Client: Which surface does the binder cover? The target is an Asp23/Gls24 family envelope stress response protein from Chloroflexota, possibly one domain of it, and the binder is a nanobody.

Target: MASTVFSKKGVGDGVRIEVQDNIALIDLHLIFKQDVNIREVSRNVQQNVTRAIQETVGMDVAEVNVHIEDIDYSNPV

Starting binder: QVQLVESGGGLVQAGGSLRLSCAASGIDLVGYVRAWYRQDPGKQRALVARILVGGSTKYDDSVKGRFTISRDNAKNTVHLQMNSLKPEDTAVYYCNAANGRNKENYWGQGTQVTVSS

Structure prediction before any mutation:
Amino acid sequence: MASTVFSKKGVGDGVRIEVQDNIALIDLHLIFKQDVNIREVSRNVQQNVTRAIQETVGMDVAEVNVHIEDIDYSNPV
Amino acid sequence: QVQLVESGGGLVQAGGSLRLSCAASGIDLVGYVRAWYRQDPGKQRALVARILVGGSTKYDDSVKGRFTISRDNAKNTVHLQMNSLKPEDTAVYYCNAANGRNKENYWGQGTQVTVSS
């Protein structure tokens, strides 16, 4: 079993990727603004990350977890 | 509350087809491994087919070429197209959504498939 961890600088937590048998398992740690559709945005991020791993790394993706770390109320609505 | 609801089971003659559907509420299946299992009396549930988030599929050898697993992320569903059915395909079929890293493992209540000769 191989593990690869990616971290994303900024407001949200990063992307964590674990590799098992050449298949990626992805954890996303996200911060959402209060005025977004969390379900829709989460789905889009999961699909985009999945596509990026497949196209850039050439690896299949088994699971994608989204962890909502916070909701940011400080920015314009 | 997470709920998986199967539909599409029933009685069919050998050589026929059925399409099983599973709709989820309370979770978004896009990040989950989706699968169909079967259970024979007195046995543990056995994997029939599964589809990964990235779209890769795996099938039990006994159903390859006859069954096709598919999904619809927009409708939050997973499906099993069952063609060229045989009496040995008779079982209760369960929808499963799993994410092992998050210790999530959800099951439907099962749907009976009966194939008569």
């Amino acid at each position: 079993m191989a593990s690869t961890v990616f971290s994303k600088k900024g407001v949200g937590d990063g992307v964590r990727i674990e590799v098992q048998d050449n298949i990626a398992l992805i954890d996303l740690h996200l911060i959402f603004k209060q005025d977004v559709n969390i379900r829709e945005v989460s789905r889009n991020v999961q699909q985009n990350v999945t596509r990026a791993i497949q196209e850039t790394v050439g690896m299949d993706v088994a699971e994608v977890n989204v962890h909502i770390e916070d909701i940011d109320y400080s920015n314009p609505v | 509350q997470v709920q998986l609801v199967e539909s599409g089971g029933g009685l069919v003659q050998a050589g026929g087809s059925l399409r099983l559907s599973c709709a989820a509420s309370g979770i978004d299946l896009v990040g989950y491994v989706r699968a169909w299992y079967r259970q024979d009396p007195g046995k543990q549930r056995a994997l029939v087919a599964r589809i990964l988030v990235g779209g890769s599929t795996k099938y039990d050898d006994s159903v390859k070429g006859r069954f096709t697993i598919s999904r619809d992320n927009a409708k939050n569903t997973v499906h099993l197209q069952m063609n060229s059915l045989k009496p040995e395909d008779t079982a209760v079929y369960y929808c499963n959504a799993a994410n092992g890293r998050n210790k999530e493992n959800y099951w439907g209540q099962g749907t009976q498939v009966t194939v008569s000769s």

Consultant: It covers a helical face, the neighbouring strands and a loop at the target's Asp60 to Ala62. Numbering is sequential along each chain, with no antibody scheme. Every structure and binding outcome here is computed, not measured.

Client: Does the binder bind better with R101M?

Consultant: No, it is predicted to bind worse. In CDR3, Arg101 forms salt bridges with the target's Glu18 and Asp27, despite the like charge of its Arg16 nearby. Methionine cannot pair with those acids, which may be why no reliable pose emerges.

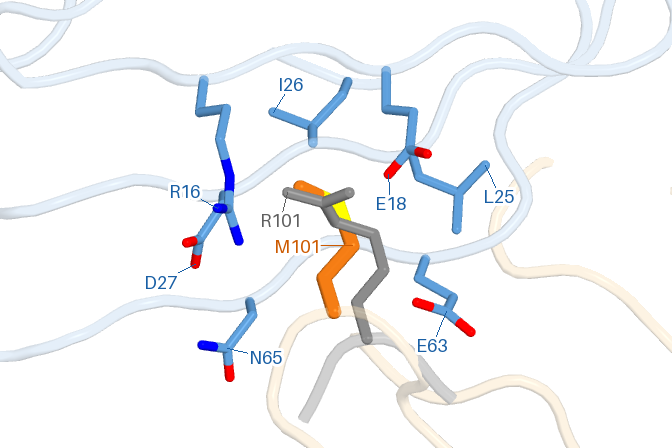
R101M near target Glu18 and Asp27, with the old side chain gray, the new one orange and target residues blue. Only one of the repeated predictions is pictured each time, with dashes for its possible hydrogen bonds; the discussion ignores those that don't recur across predictions.

Client: I only have budget for variants that improve binding. Does D28Y+G31K qualify?

Consultant: It doesn't; predicted binding drops sharply. In CDR1, Asp28 pairs with the target's Arg43, and Gly31 hydrogen-bonds backbone to backbone with its Val64. The variant has no dependable pose. Lost charge pairing or crowding of that close backbone approach could be responsible.

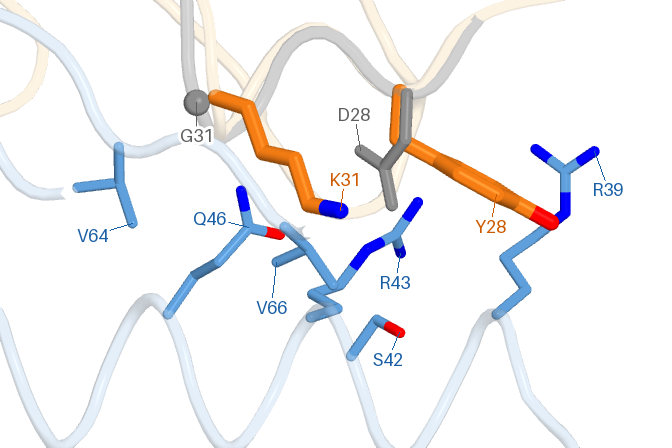
D28Y+G31K laid onto the earlier design's pose, near target Arg39, Arg43 and Val64.

Client: Is V30M a poorer binder than the reference, our best design so far?

Consultant: No, it is modelled as a better one and becomes the reference. Like the valine, Met30 in CDR1 lies against the target's helical Arg43, Gln46 and Gln47. With the partners unchanged, I infer that a longer, flexible side chain fits their aliphatic stems more snugly.

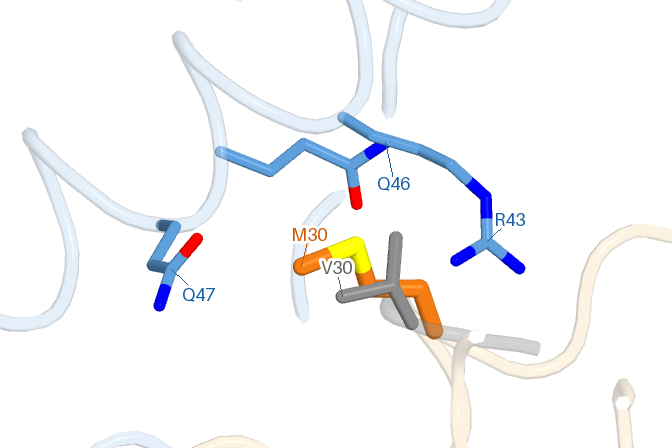
V30M beside target Arg43, Gln46 and Gln47.

Client: Classify G54L as affinity-enhancing, affinity-reducing or neutral.

Consultant: Strongly affinity-reducing, by prediction. The backbone of Gly54 in CDR2 hydrogen-bonds to the target's Gln54 and to the backbone of its Val61. With leucine, the complex cannot be placed confidently, suggesting too little room for a bulky side chain.

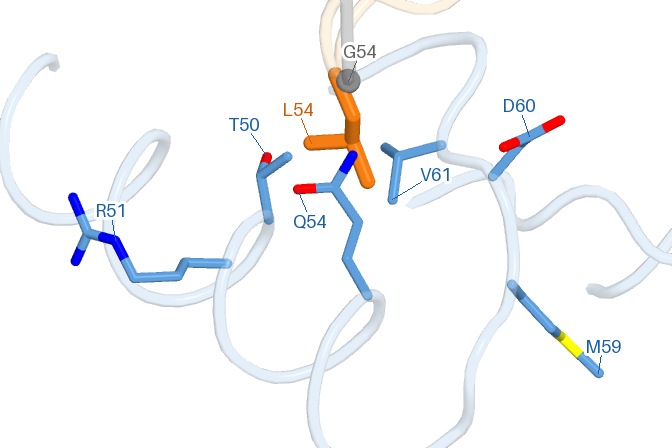
G54L laid onto the earlier design's pose, near target Gln54, Asp60 and Val61.

Client: I'm thinking about G31H+Y32F. Worth it?

Consultant: Probably not; binding is predicted to fall steeply, and no clear pose remains. Tyr32 in CDR1 only grazes the target's Ala62, whereas Gly31 bonds to its Val64. I suspect the histidine obstructs that bond, though the replacements aren't separated.

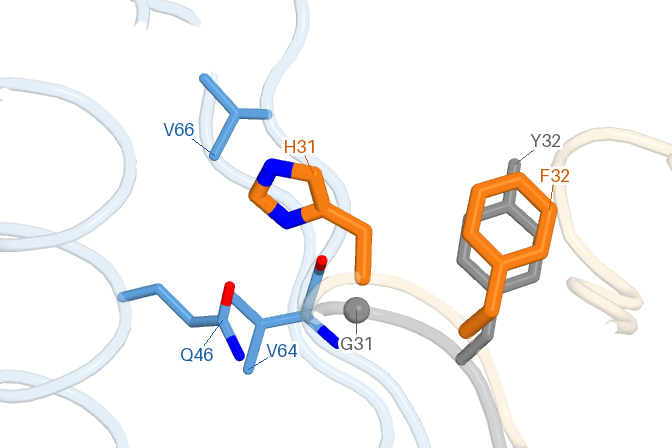
G31H+Y32F near target Gln46, Val64 and Val66.

Client: Claim: L52I+R101S and the reference bind about equally. True or false?

Consultant: False; the variant is expected to bind worse. In CDR2, Ile52 keeps the leucine's packing on the target's Ile23, Val61 and Ala62 and adds Asp60. Ser101 hydrogen-bonds to the target's Glu63 but gives up the salt bridges to Glu18 and Asp27, the likelier cost.

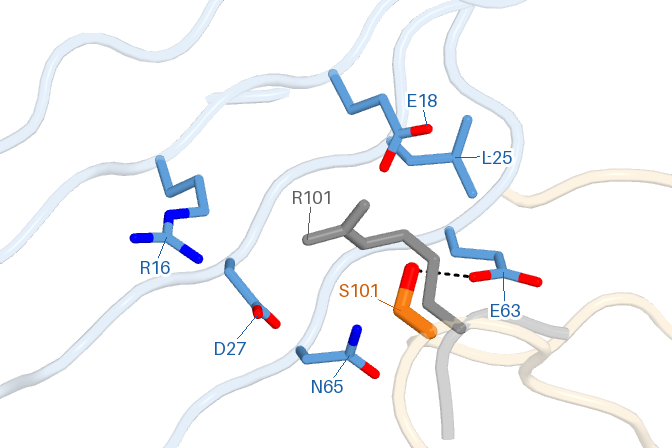
R101S near target Glu18, Asp27 and Glu63.

Client: Does Y32K+N102Y improve binding?

Consultant: Yes, in the prediction, and both replacements join the reference. Asn102 in CDR3 hydrogen-bonds to the target's Asn65. Tyr102 spreads across its Asp27, Asn65 and His67, hydrogen-bonding to Asp27 and His67. The binder's Asp28 also gains a salt bridge to the target's Arg39. Lys32 still only skims the target's Ala62, so broader coverage by the new ring is a plausible, unisolated explanation.

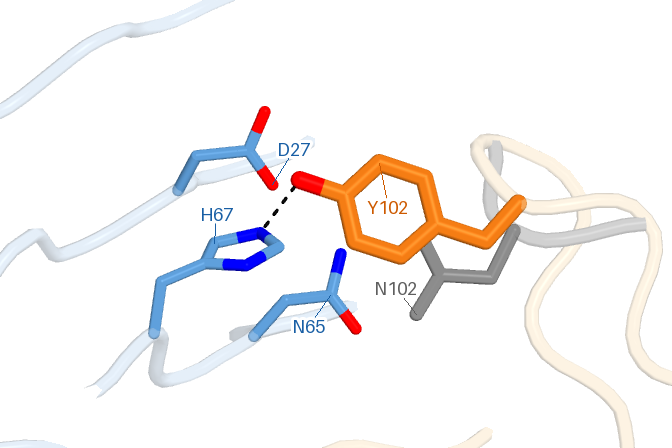
N102Y against target Asp27, Asn65 and His67.

Client: Does M30F+V33I earn a place in my budget?

Consultant: It doesn't; computed binding goes down. Both CDR1 positions keep their target partners: Arg43, Gln46 and Gln47 for Phe30, and Ala62 for Ile33. The extra bulk may fit less well, but the contacts don't explain the loss.

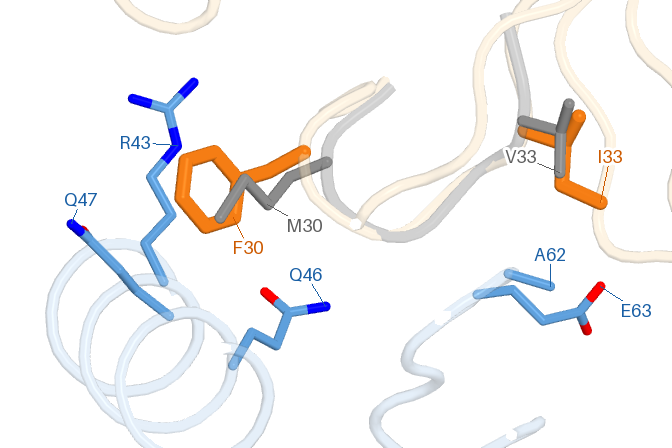
M30F+V33I near target Arg43, Gln46, Gln47 and Ala62.

Client: Is G54L+Y102N poorer than the reference?

Consultant: Yes, far poorer in the prediction, with no trustworthy pose. Asparagine removes the ring that covers the target's Asp27, Asn65 and His67, yet earlier designs dock with Asn102. Leu54 abolishes a confident pose on its own, making it the stronger suspect.

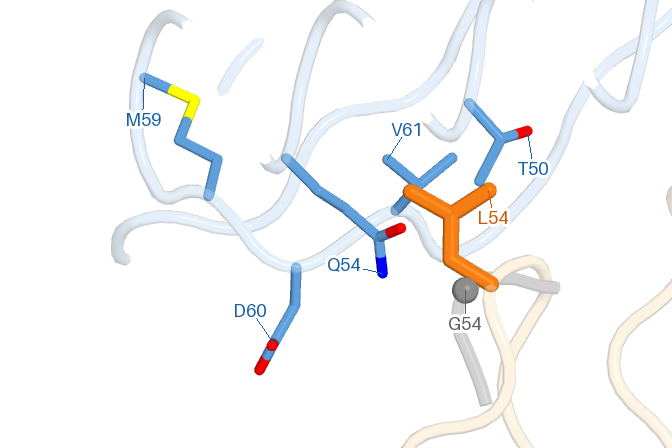
G54L laid onto the earlier design's pose, beside target Thr50, Gln54 and Val61.

Client: How would you classify K32S+G100S?

Consultant: Neutral, as modelled, so the reference stays. Ser32 loses the lysine's faint touch on the target's Ala62. In CDR3, Ser100 keeps the glycine's backbone bond to the target's Glu63 and adds a side-chain bond to it. The binder's Tyr102 trades its hydrogen bond to the target's Asp27 for one to the Val66 backbone. Gains and losses may cancel.

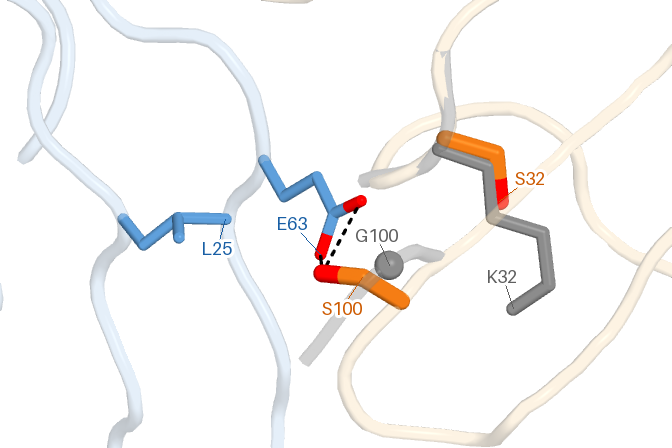
K32S+G100S near target Leu25 and Glu63.

Client: Would G31V+L52F be worth making?

Consultant: Probably not; a large fall in binding is predicted, and the pose becomes uncertain. Valine adds a branched side chain where Gly31 meets the target's Val64 backbone. Phenylalanine puts a large ring where Leu52 fits against the target's Ile23, Val61 and Ala62. Either could crowd the interface.

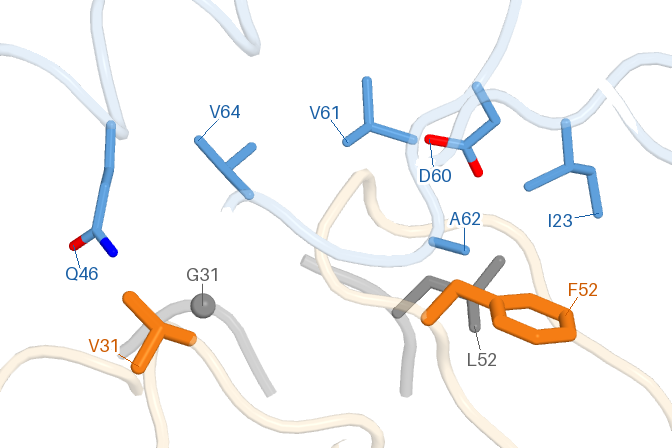
G31V+L52F near target Ile23, Ala62 and Val64.

Client: True or false: G54Y+G100S binds about as well as the reference.

Consultant: False; it is predicted to bind far worse and finds no convincing pose. Ser100 is tolerated alongside Ser32, so suspicion falls on Tyr54, whose ring probably cannot fit where glycine bonds to the target's Gln54 and Val61.

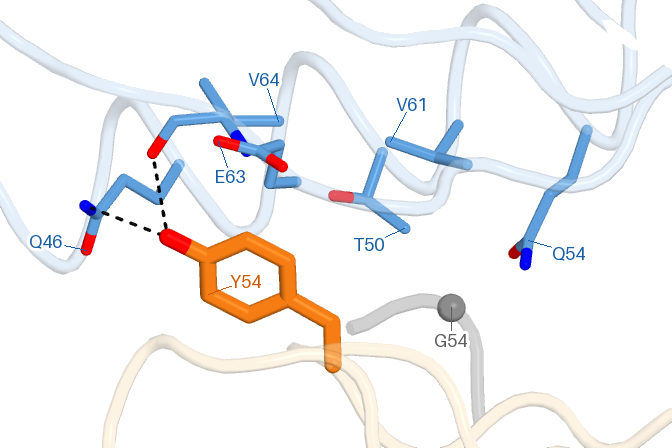
G54Y near target Thr50, Gln54 and Val61.

Client: Does the binder do better with G54S+Y102F?

Consultant: No, predicted binding is about the same, and neither replacement is kept. Ser54 preserves the backbone bond to the target's Val61, loses the one to Gln54 and adds bonds to Asp60 and the Val61 backbone. A small polar residue apparently fits. Phe102 still rests on the target's Asn65 and His67 but, lacking the hydroxyl, bonds to neither Asp27 nor His67. These effects may offset each other.

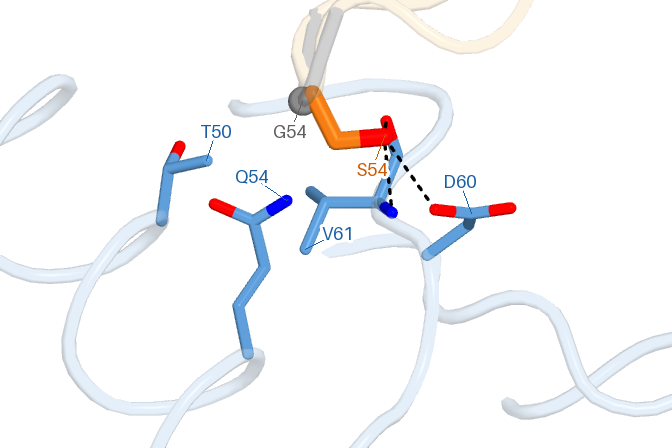
G54S beside target Gln54, Asp60 and Val61.

Client: On my gains-only budget, does G54Y+G100N qualify?

Consultant: It doesn't; expected binding falls heavily. The glycines' backbones bond to the target's Gln54 and Val61 from position 54, and to its Glu63 from position 100. Without a reliable pose, Asn100 is hard to judge, but bulk at 54 is again the likely problem.

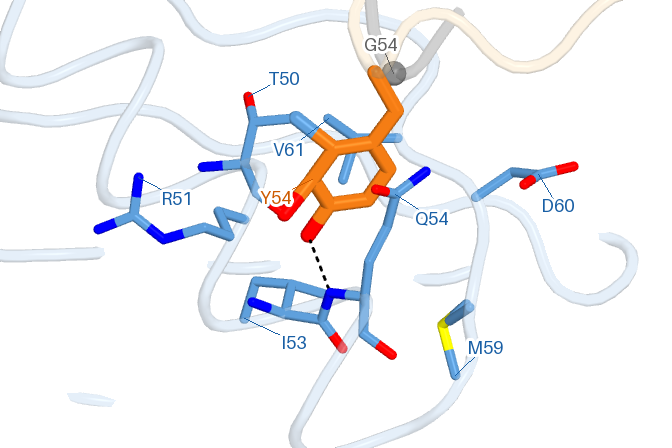
G54Y near target Gln54, Asp60 and Val61.

Client: Is A98G+G100I a poorer binder than the reference?

Consultant: No, it is predicted to be far better and becomes the reference. Ile100 retains the backbone bond to the target's Glu63 and adds packing on its Leu25, a hydrophobic surface that glycine has no side chain to cover. Gly98, also in CDR3, loses the alanine's marginal contact with Glu63. The binder's Val53 gains contact with the target's Thr50, and framework Asn76 bonds to the target's Arg43. Covering Leu25 is an attractive explanation, but Gly98 may help the loop settle too.

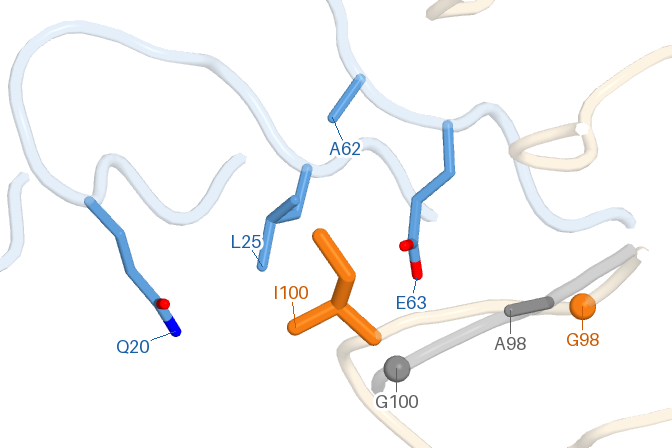
A98G+G100I near target Leu25, Ala62 and Glu63.

Client: Is D28S enhancing, reducing or neutral?

Consultant: Affinity-reducing, in the model. Asp28 forms salt bridges with the target's Arg39 and Arg43, while serine holds no lasting contact. The binder's Asn73 and Asn76 also lose their hydrogen bonds to Arg43, suggesting that the acid holds this arginine in place for the framework.

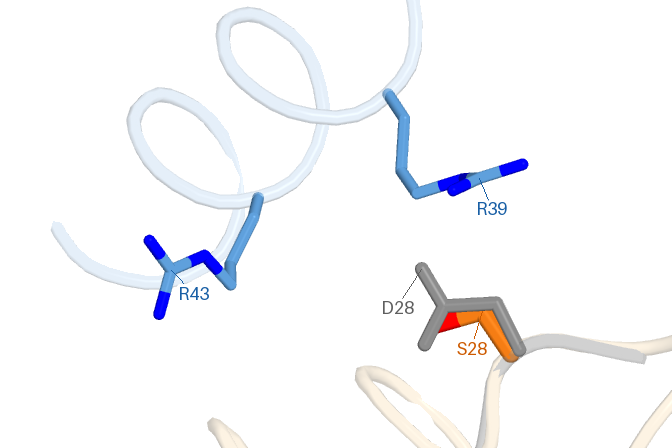
D28S near target Arg39 and Arg43.

Client: I'm considering L52S. Is it worthwhile?

Consultant: Probably not; binding is predicted to weaken. Leu52 packs against the target's Ile23 and Ala62. Serine keeps Ala62 and hydrogen-bonds to Asp60 and the Val61 backbone, but no longer reaches Ile23. The new polar bonds apparently don't repay the lost hydrophobic contact.

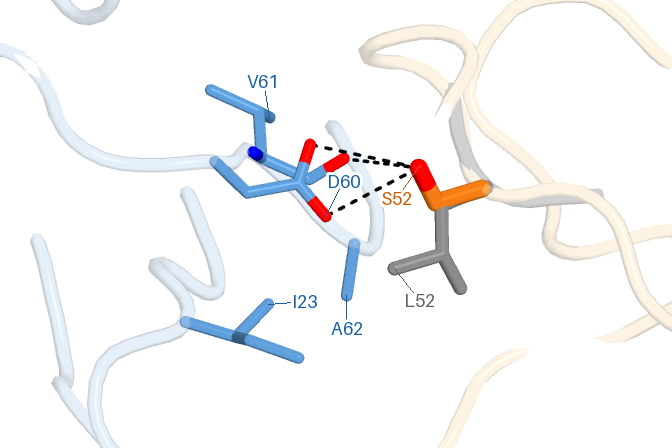
L52S near target Ile23, Asp60, Val61 and Ala62.

Client: Claim: N99G+Y102D binds about as well as the reference. True?

Consultant: False; its computed binding is worse. Asn99 in CDR3 only brushes the target's Glu63 and Asn65, and glycine still brushes Glu63. Asp102 loses all the tyrosine's contacts and may be repelled by the target's Asp27. That seems the larger cost, although glycine could also loosen the loop.

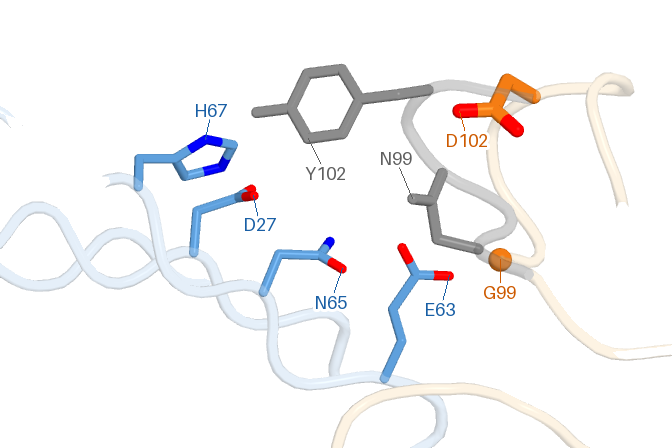
N99G+Y102D near target Asp27, Glu63, Asn65 and His67.

Client: Does D28M+L52I bind the target better?

Consultant: No, far worse by prediction. Met28 lies against the target's Arg39 and Arg43 but cannot form the aspartate's salt bridges, and the framework's bonds to Arg43 disappear again. Ile52 touches the target's Asp60 and Ala62 but loses the leucine's contact with Ile23. Both replacements may contribute.

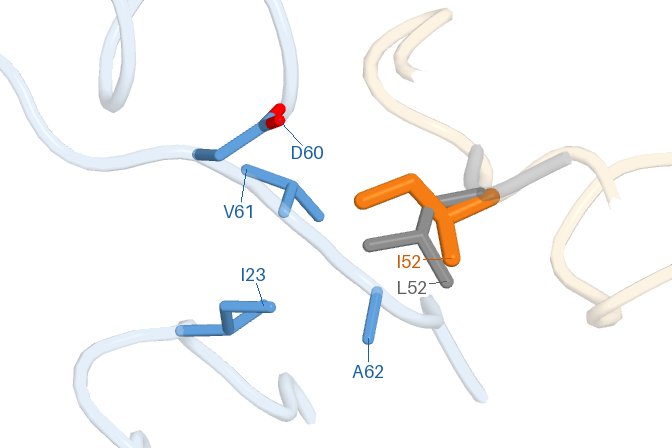
L52I near target Ile23, Asp60 and Ala62.

Client: Which design comes out best overall?

Consultant: The one carrying V30M+Y32K+A98G+G100I+N102Y. It has a confidently modelled interface and is predicted to bind far better than the starting binder.

Final binder: QVQLVESGGGLVQAGGSLRLSCAASGIDLMGKVRAWYRQDPGKQRALVARILVGGSTKYDDSVKGRFTISRDNAKNTVHLQMNSLKPEDTAVYYCNAGNIRYKENYWGQGTQVTVSS

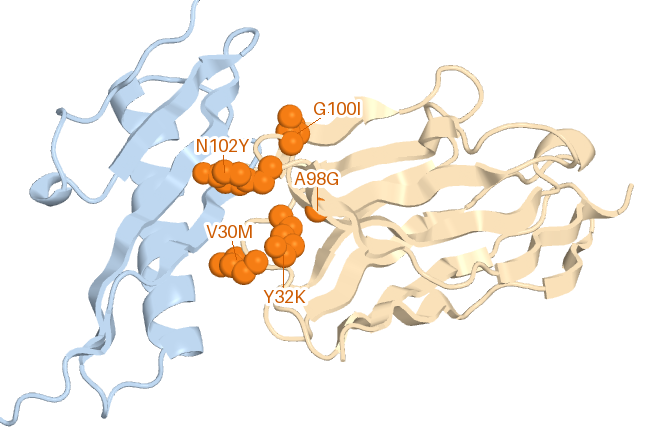
The whole final complex, with the target pale blue, the binder pale orange and side chains that differ from the start as orange spheres.

Client: So what does this target want from a binder?

Consultant: The predictions favor a core of backbone hydrogen bonds, from the binder's Gly31, Val53, Gly54 and positions 100 and 101 to the target's Val61 to Val64 stretch. Keep glycine at 31, since every variant replacing it fares much worse, though always with another replacement. Keep 54 small: glycine, or perhaps serine.

Around that core they favor complementary charges, with Asp28 facing the target's Arg39 and Arg43, and Arg101 facing its Glu18 and Asp27. They also favor well-sized packing residues: flexible Met30 on the target's helix, Leu52 on its Ile23, Ile100 (alongside Gly98) on its Leu25, and an aromatic ring at 102 over its Asn65 and His67. Position 32 appears permissive. Avoid bulk at 31 and 54, neutral residues at 28 and 101, a small polar residue at 52 and, more tentatively, an acid at 102.